A minibinder for an exposed strand surface of a galectin

This site on a mammalian galectin, one of a family of sugar-binding proteins, posed a problem of mixed chemistry. Its β-strands and adjoining loops set aromatic and aliphatic side chains among charged ones, so a partner had to cover nonpolar surface while leaving polar groups satisfied.

Target sequence: MAVQFEAFCAGGLAPGWSLMVQGQADSSEDKFEINFLSETGDIAFHIKPRFSSATVVGNAFQGGRWGEEEVSSVFPLALGEPFEMEISSDGEHFHVYAQEHKVLQFPHRQRPLAAITRVRVLSDHRLAQVELAKRSLSWGDGSY

Starting binder, 81 residues: MIVDFWRDAELPGLVVAAARPDPDRPDNVLAVVVGDADAGRYRFRNLADPPEGEPERVDLDADDTEALFDLIRERAEEILQ

Computed backbone of the complex, before any changes:
Amino acid sequence: MAVQFEAFCAGGLAPGWSLMVQGQADSSEDKFEINFLSETGDIAFHIKPRFSSATVVGNAFQGGRWGEEEVSSVFPLALGEPFEMEISSDGEHFHVYAQEHKVLQFPHRQRPLAAITRVRVLSDHRLAQVELAKRSLSWGDGSY
Amino acid sequence: MIVDFWRDAELPGLVVAAARPDPDRPDNVLAVVVGDADAGRYRFRNLADPPEGEPERVDLDADDTEALFDLIRERAEEILQ
Repeated sequence: MAVQFEAFCAGGLAPGWSLMVQGQADSSEDKFEINFLSETGDIAFHIKPRFSSATVVGNAFQGGRWGEEEVSSVFPLALGEPFEMEISSDGEHFHVYAQEHKVLQFPHRQRPLAAITRVRVLSDHRLAQVELAKRSLSWGDGSY
Repeated sequence: MIVDFWRDAELPGLVVAAARPDPDRPDNVLAVVVGDADAGRYRFRNLADPPEGEPERVDLDADDTEALFDLIRERAEEILQ
């Protein structure tokens, strides 16, 4: 594991928060996953790009078990090329974009979003930046 | 393990912590960002571009990565008080 990032967010998440990850995947065998976690260690949203199958998987881990996987074949990532992924939330779904393409829409399985107090990125890939930000804070200056 | 702690100069509710747990593997980075809801942003960049200023260096004694994260979070919350 080359990079392990964790953000502890007192007060938890809400609609309008987004995670941006910038990096580069150099091997199809490298592991990469993003987890949105509660204080108790439940995973409200797990996202895993799989280069071997060219799929992106979403799931949740609650009460000691994984739920049903949601799998997307929209896979705009390429080995050796810089990538950008964005995961955003609204009142009903997490939305996953990769290279500005919509990849996955994941209905919330755990509520309230304020119970999500940790955001974790585990990566064998090189990461240039990880940023967790409240989108509503940027709208006041006229930029997106 | 030695963990470096910075208060972010631009985001006053934010503490950045970083360590390299394997001195023979400098690309192995453990990074933690701690803040409250009022911070509104949590950011980590590649350690080749660390936060400005001298970090507070703390030797944390932990048995595994999860225990280390708990100690880092606890220390960062003390810094923010």

The starting design paired its third and fourth strands with the target backbone around target Gln4–Ala10 and Val130–Lys134, and laid a helix beside them. Each variant was made from the best design so far, the current lead, and compared with it. All structures and binding outcomes were computed, and none was measured experimentally.

1. With leucine in place of binder Val32, predicted binding was weaker. Valine, in the third strand, had rested against target Phe8, whereas leucine lay against target Glu6. Binder Gly35 also lost a backbone hydrogen bond to target Ala10. Despite new contacts elsewhere, the longer side chain seemed to fit this strand pairing less well.

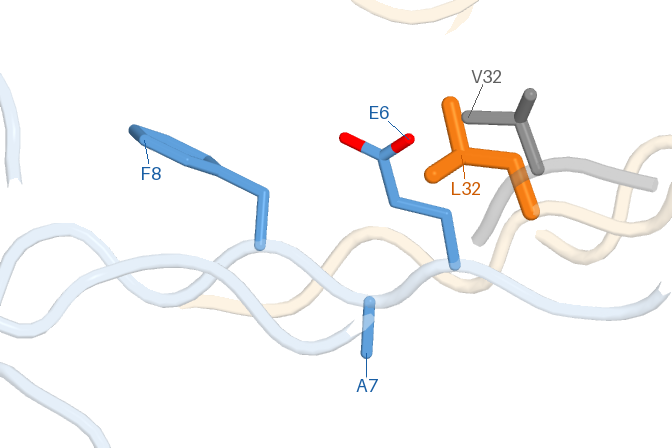
Leucine in place of binder Val32 near target Glu6, Ala7 and Phe8, with the old side chain gray, the new one orange and target residues blue. Only one of the repeated predictions is pictured each time, with dashes for its possible hydrogen bonds; a bond that most other predictions lack is treated as absent in the text.

2. Tryptophan in place of binder Arg45 was predicted to be severely damaging. This loop arginine had only grazed target Ala128 and Gln129. The variant could not be placed reliably on the target, so the cause remained unclear, although the bulky indole may have been hard to accommodate.

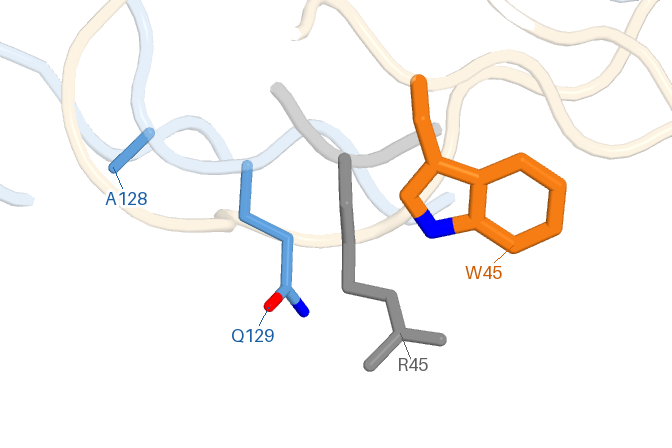
Tryptophan in place of binder Arg45 near target Ala128 and Gln129, with the variant laid onto the earlier design's pose.

3. Proline in place of binder Val29 was predicted to be advantageous, and the variant became the current lead. Valine had made backbone hydrogen bonds with target Ala2 and Gln4; proline, which lacks an amide hydrogen, only brushed Gln4. Binder Phe44 gained packing on target Val130 and binder Phe69 on target Phe8, while binder Tyr42 left target Ala7. Proline may have stiffened the loop leading into the third strand in a useful shape.

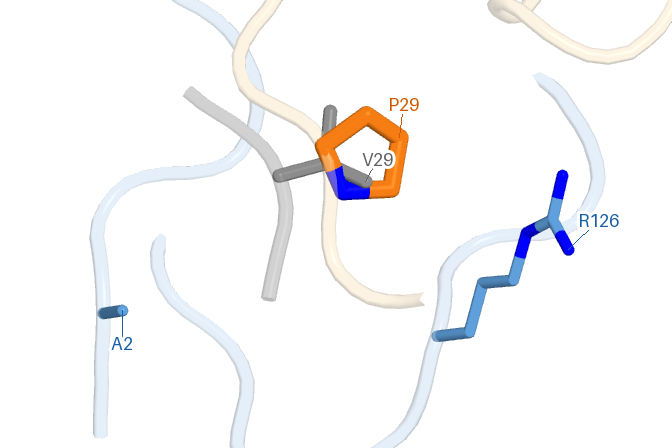
Proline in place of binder Val29, with target Ala2 and Arg126.

4. The variant with leucine in place of binder Arg25 was expected to be a weaker binder. From its loop, arginine had hydrogen-bonded to the backbone of target Asp124. Leucine has no side-chain donor and made no lasting contact, which probably accounted for the decline.

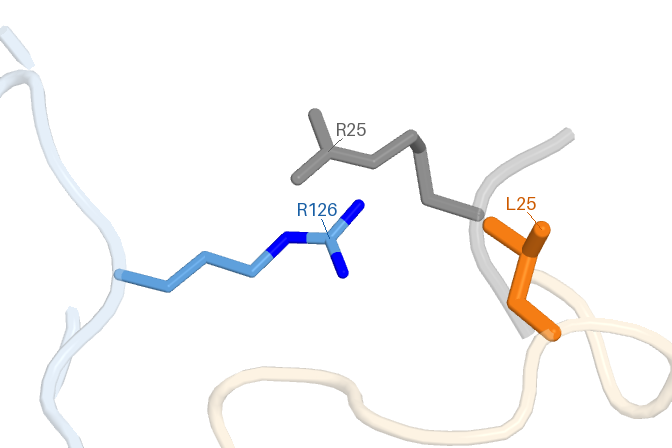
Leucine in place of binder Arg25 near target Arg126, with the old binder laid onto the new pose.

5. Glutamine in place of binder Asp27, together with glycine in place of binder Arg43, made the design far less likely to bind, by the model. Asp27 had lightly touched target Arg126, while Arg43, in the fourth strand, had packed on target Glu131 and formed a salt bridge with it. Neither replacement kept a contact. Binder Glu66 also lost its salt bridge to target Arg118, which now lay near the like charge of binder Arg73. Removing Arg43 was the more obvious suspect, but neither mutation was tested alone.

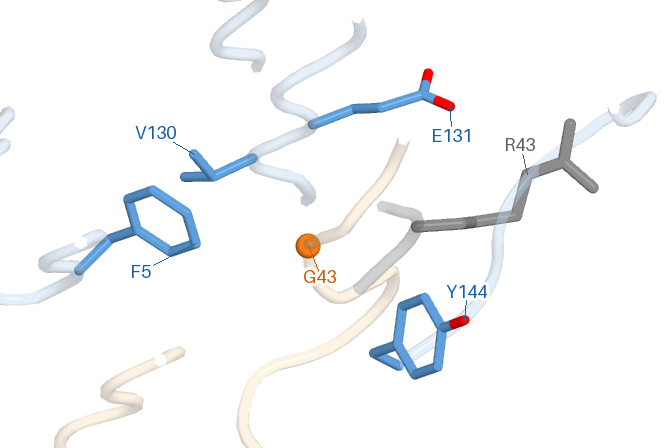
Glycine in place of binder Arg43 near target Phe5, Val130, Glu131 and Tyr144, with the old binder laid onto the new pose.

6. Lysine in place of binder Arg25 was inferior by the score. It kept the positive charge but, like leucine, lost the hydrogen bond to the backbone of target Asp124. The two results suggested that the reach and multiple donors of arginine mattered beyond charge alone.

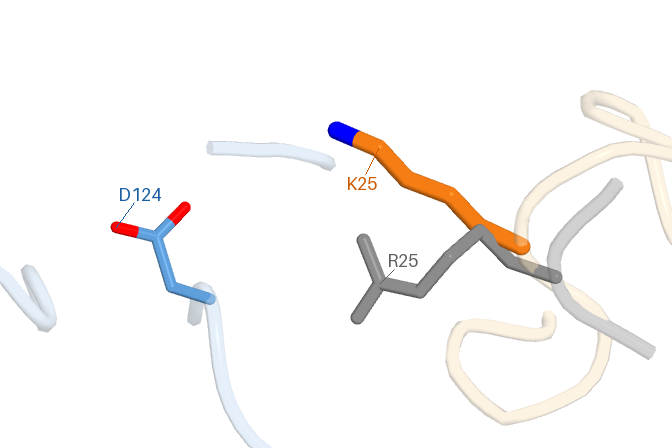
Lysine in place of binder Arg25, with target Asp124.

7. Predicted binding was weaker with glycine in place of binder Ala48. Neither residue made a persistent target contact from this loop. Binder Phe44 lost its packing on target Val130, although new contacts formed with target Gln4 and Arg120. Any effect was probably indirect, perhaps through greater loop flexibility.

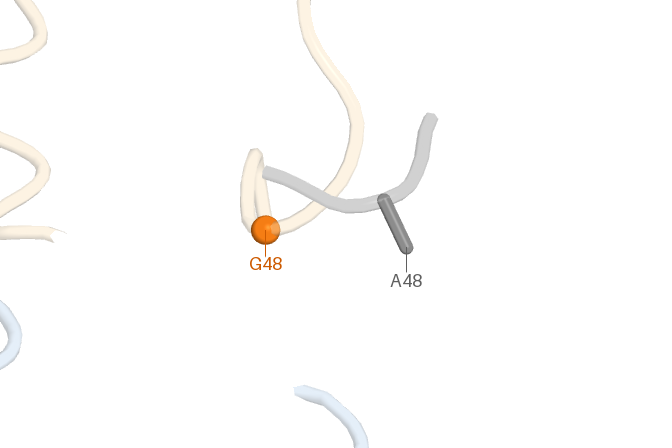
Glycine in place of binder Ala48, with the old binder laid onto the new pose and no target residue close enough to be drawn.

8. Valine in place of binder Pro29, combined with methionine in place of binder Phe44, was predicted to be damaging. Valine skimmed target Gln4 as proline had. Methionine kept the loop phenylalanine's packing on target Phe5 and Val130 and added a backbone hydrogen bond to Val130, but binder Phe69 left target Phe8. Because the variant also undid the earlier proline mutation, the decline could not be assigned to methionine.

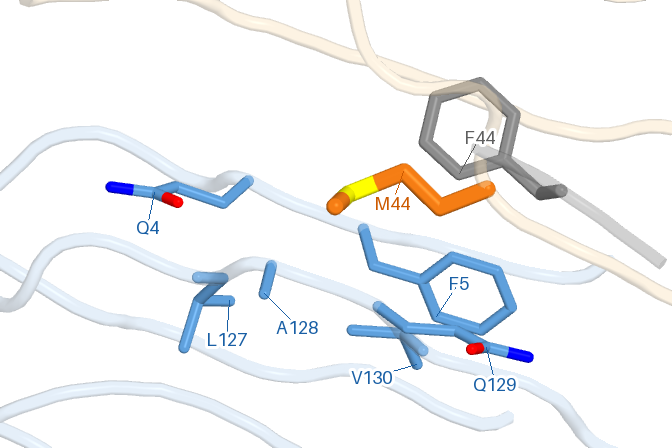
Methionine in place of binder Phe44 near target Phe5, Val130 and their neighbors, with the old binder laid onto the new pose.

9. Proline in place of binder Arg73 was expected to give a weaker binder. This helix position still packed on target Phe8 but lost its salt bridge to target Glu39. Binder Glu66 also lost its bridges to target Arg118 and Arg120, suggesting that proline, which interrupts helical hydrogen bonding, had disturbed the helix more widely.

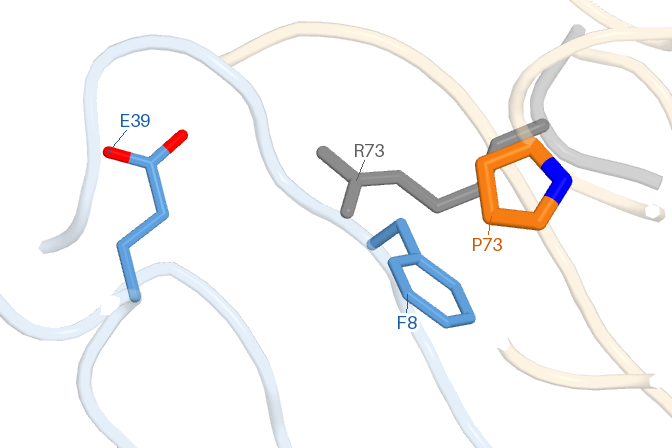
Proline in place of binder Arg73, with target Phe8 and Glu39.

10. The variant with leucine in place of binder Pro29 and tyrosine in place of binder Phe44 was inferior by the score. Position 29 traded a slight contact with target Gln4 for one with Val3. Tyrosine made a backbone hydrogen bond to target Val130 but no longer packed on Phe5 or Val130, and binder Val32 left target Phe8. The added hydroxyl may have suited this nonpolar patch poorly, though the two mutations were not separated.

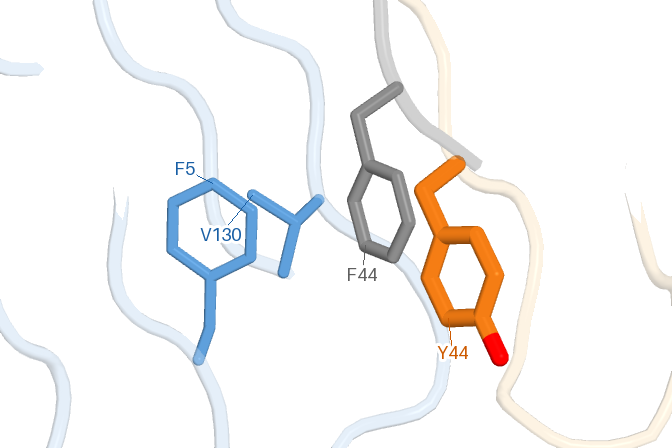
Tyrosine in place of binder Phe44, with target Phe5 and Val130.

11. With leucine in place of binder Phe44 as the only mutation, the design was less likely to bind, by the model. Leucine packed on target Phe5 and gained a backbone hydrogen bond to target Val130, but lost the packing on Val130. The broader phenyl ring apparently covered this pair of residues better.

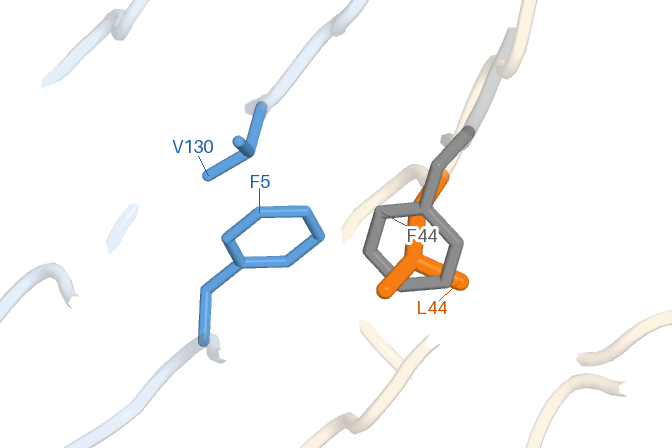
Leucine in place of binder Phe44, with target Phe5 and Val130.

12. Predicted binding was much weaker with isoleucine in place of binder Val32. Isoleucine still packed on target Phe8, but binder Phe69 lost its contact with that ring and binder Ala37 left target Gly11. Together with the leucine result, this suggested little room for an extra carbon at position 32.

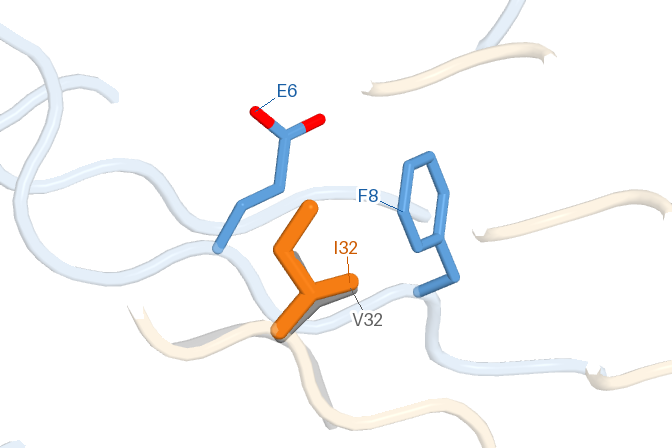
Isoleucine in place of binder Val32, with target Glu6 and Phe8.

13. Leucine in place of binder Arg73 was predicted to be strongly damaging. Leucine retained packing on target Phe8 but could not form the salt bridge to target Glu39. Binder Val32 and Phe69 both left Phe8, and binder Glu66 lost target Arg118. New contacts with target Gln4 and Arg120 apparently did not offset this wider rearrangement.

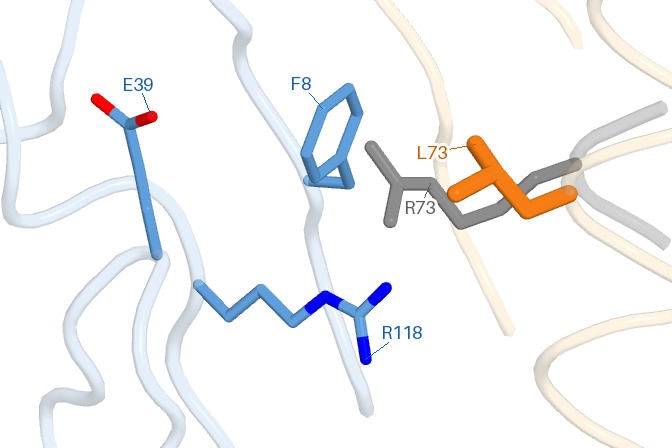
Leucine in place of binder Arg73, with target Phe8, Glu39 and Arg118.

14. The variant with valine in place of binder Asn46 was expected to be a far weaker binder. Asparagine had packed on target Ala128, whereas valine only grazed target Gln129 and Val130, and binder Phe44 lost its packing on Val130. A β-branched residue may have disfavored the loop shape that supported these contacts.

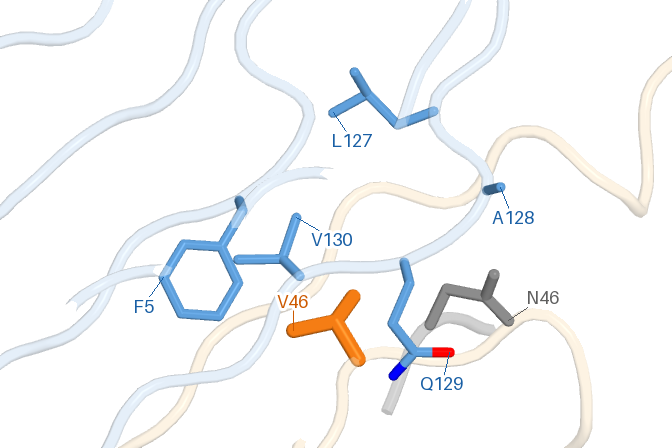
Valine in place of binder Asn46, with target Phe5 and Leu127 through Val130.

15. Proline in place of binder Arg45, along with leucine in place of binder Phe69, was superior by the score, and both mutations were carried forward. Proline gave up arginine's faint contacts with target Gln129 and Val130. In the helix, leucine kept the packing on target Glu6 but not on Phe8, and binder Thr65 gained packing on target Val3. A stiffer loop or a better-seated helix could have explained the gain, but neither mutation was isolated.

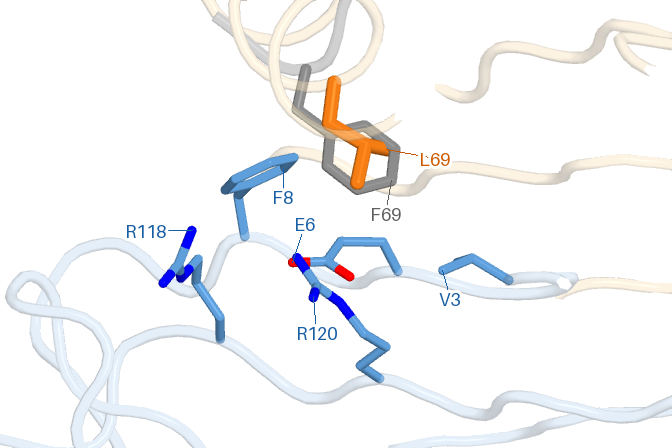
Leucine in place of binder Phe69, with target Val3, Glu6, Phe8, Arg118 and Arg120.

16. Leucine in place of binder Arg73, now tried on the new current lead, was predicted to be tolerated, with little change, and was not retained. It again kept target Phe8 and lost the salt bridge to target Glu39, but this time no other contact was lost. The earlier penalty therefore seemed to depend on the surrounding residues more than on that bridge alone.

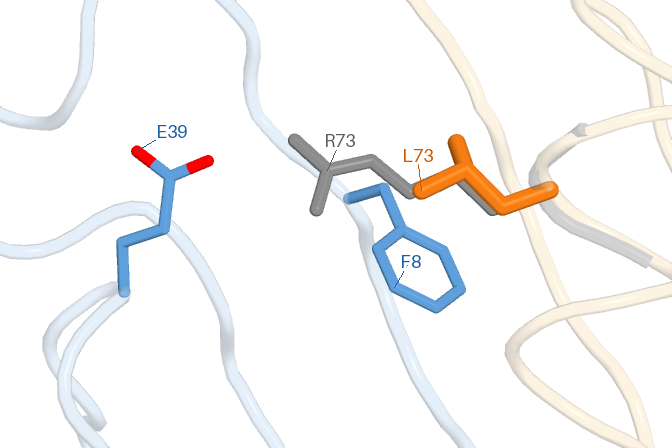
Leucine in place of binder Arg73, with target Phe8 and Glu39.

17. With aspartate in place of binder Gly40, predicted binding was stronger, and the variant became the current lead. This loop position kept its backbone hydrogen bond to target Lys134, and the new side chain packed on target Trp17 and Lys134. Contacts were gained elsewhere with target Asp124, Leu127 and Ala133, and some were lost with Gln4, Ala10 and Gly11. The added packing probably helped, and the acidic group may have suited the nearby lysine, though no salt bridge was seen.

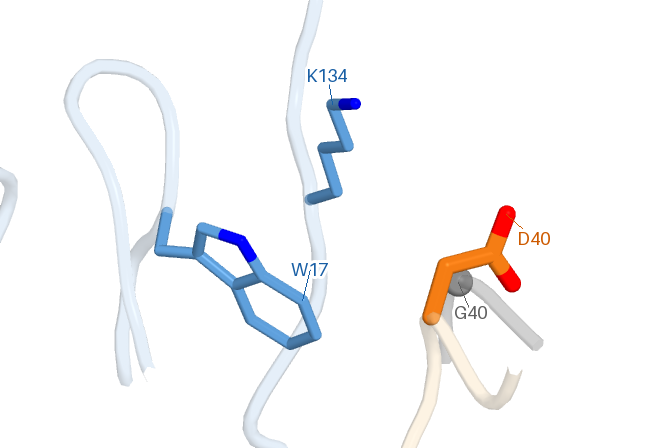
Aspartate in place of binder Gly40, with target Trp17 and Lys134.

18. Glutamine in place of binder Arg41 left predicted binding about the same, and arginine was kept. At this fourth-strand position, a hydrogen bond replaced the salt bridge to target Glu131, and packing persisted on Glu131 but not on target Ala133. A neutral polar partner appeared sufficient, perhaps because binder Arg43 remained nearby.

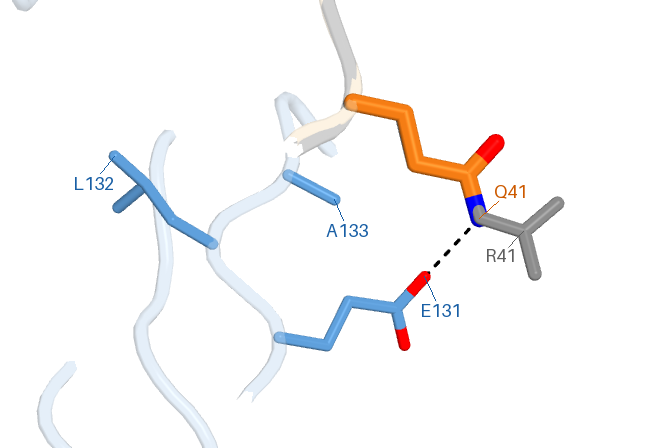
Glutamine in place of binder Arg41, with target Glu131, Leu132 and Ala133.

The best design overall was variant 17, which differed from the start by Pro29, Asp40, Pro45 and Leu69. It was expected to be a much stronger binder, and its interface was modeled with confidence.

Final binder: MIVDFWRDAELPGLVVAAARPDPDRPDNPLAVVVGDADADRYRFPNLADPPEGEPERVDLDADDTEALLDLIRERAEEILQ

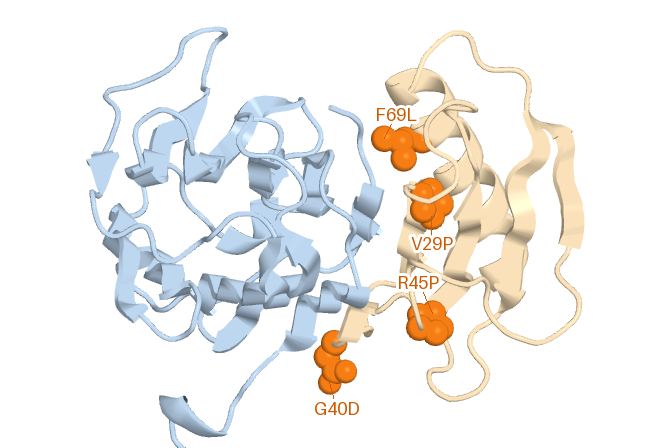
The whole final complex, with the target pale blue, the binder pale orange and side chains that differ from the start shown as orange spheres.

Taken together, the predictions favored a binder that paired its backbone with two target segments, Gln4–Phe8 and Ala128–Lys134, and covered the nonpolar residues beside them. Binder Val32, Val34 and Arg73 lay on target Phe8, Val33 on target Phe5, and Tyr42 on target Ala7, Cys9, Trp17 and Leu132. Binder position 32 favored compact valine, and position 44 favored phenylalanine, although that residue was not among the final model's main contacts. Around this core, the model preferred binder Arg25 toward target Asp124 and binder Asp40 against target Trp17 and Lys134. Binder Glu66 paired with target Arg118 and Arg120, and binder Arg41 and Arg43 met target Glu131. Position 41 also accepted glutamine, while position 73 accepted leucine only once Pro45 and Leu69 were present. Proline was favored at loop position 29 and, jointly with Leu69, at position 45. The predictions argued against larger side chains at binder position 32, tryptophan at 45, valine at 46, glycine at 48, proline at helix position 73, and removing Asp27 and Arg43 together.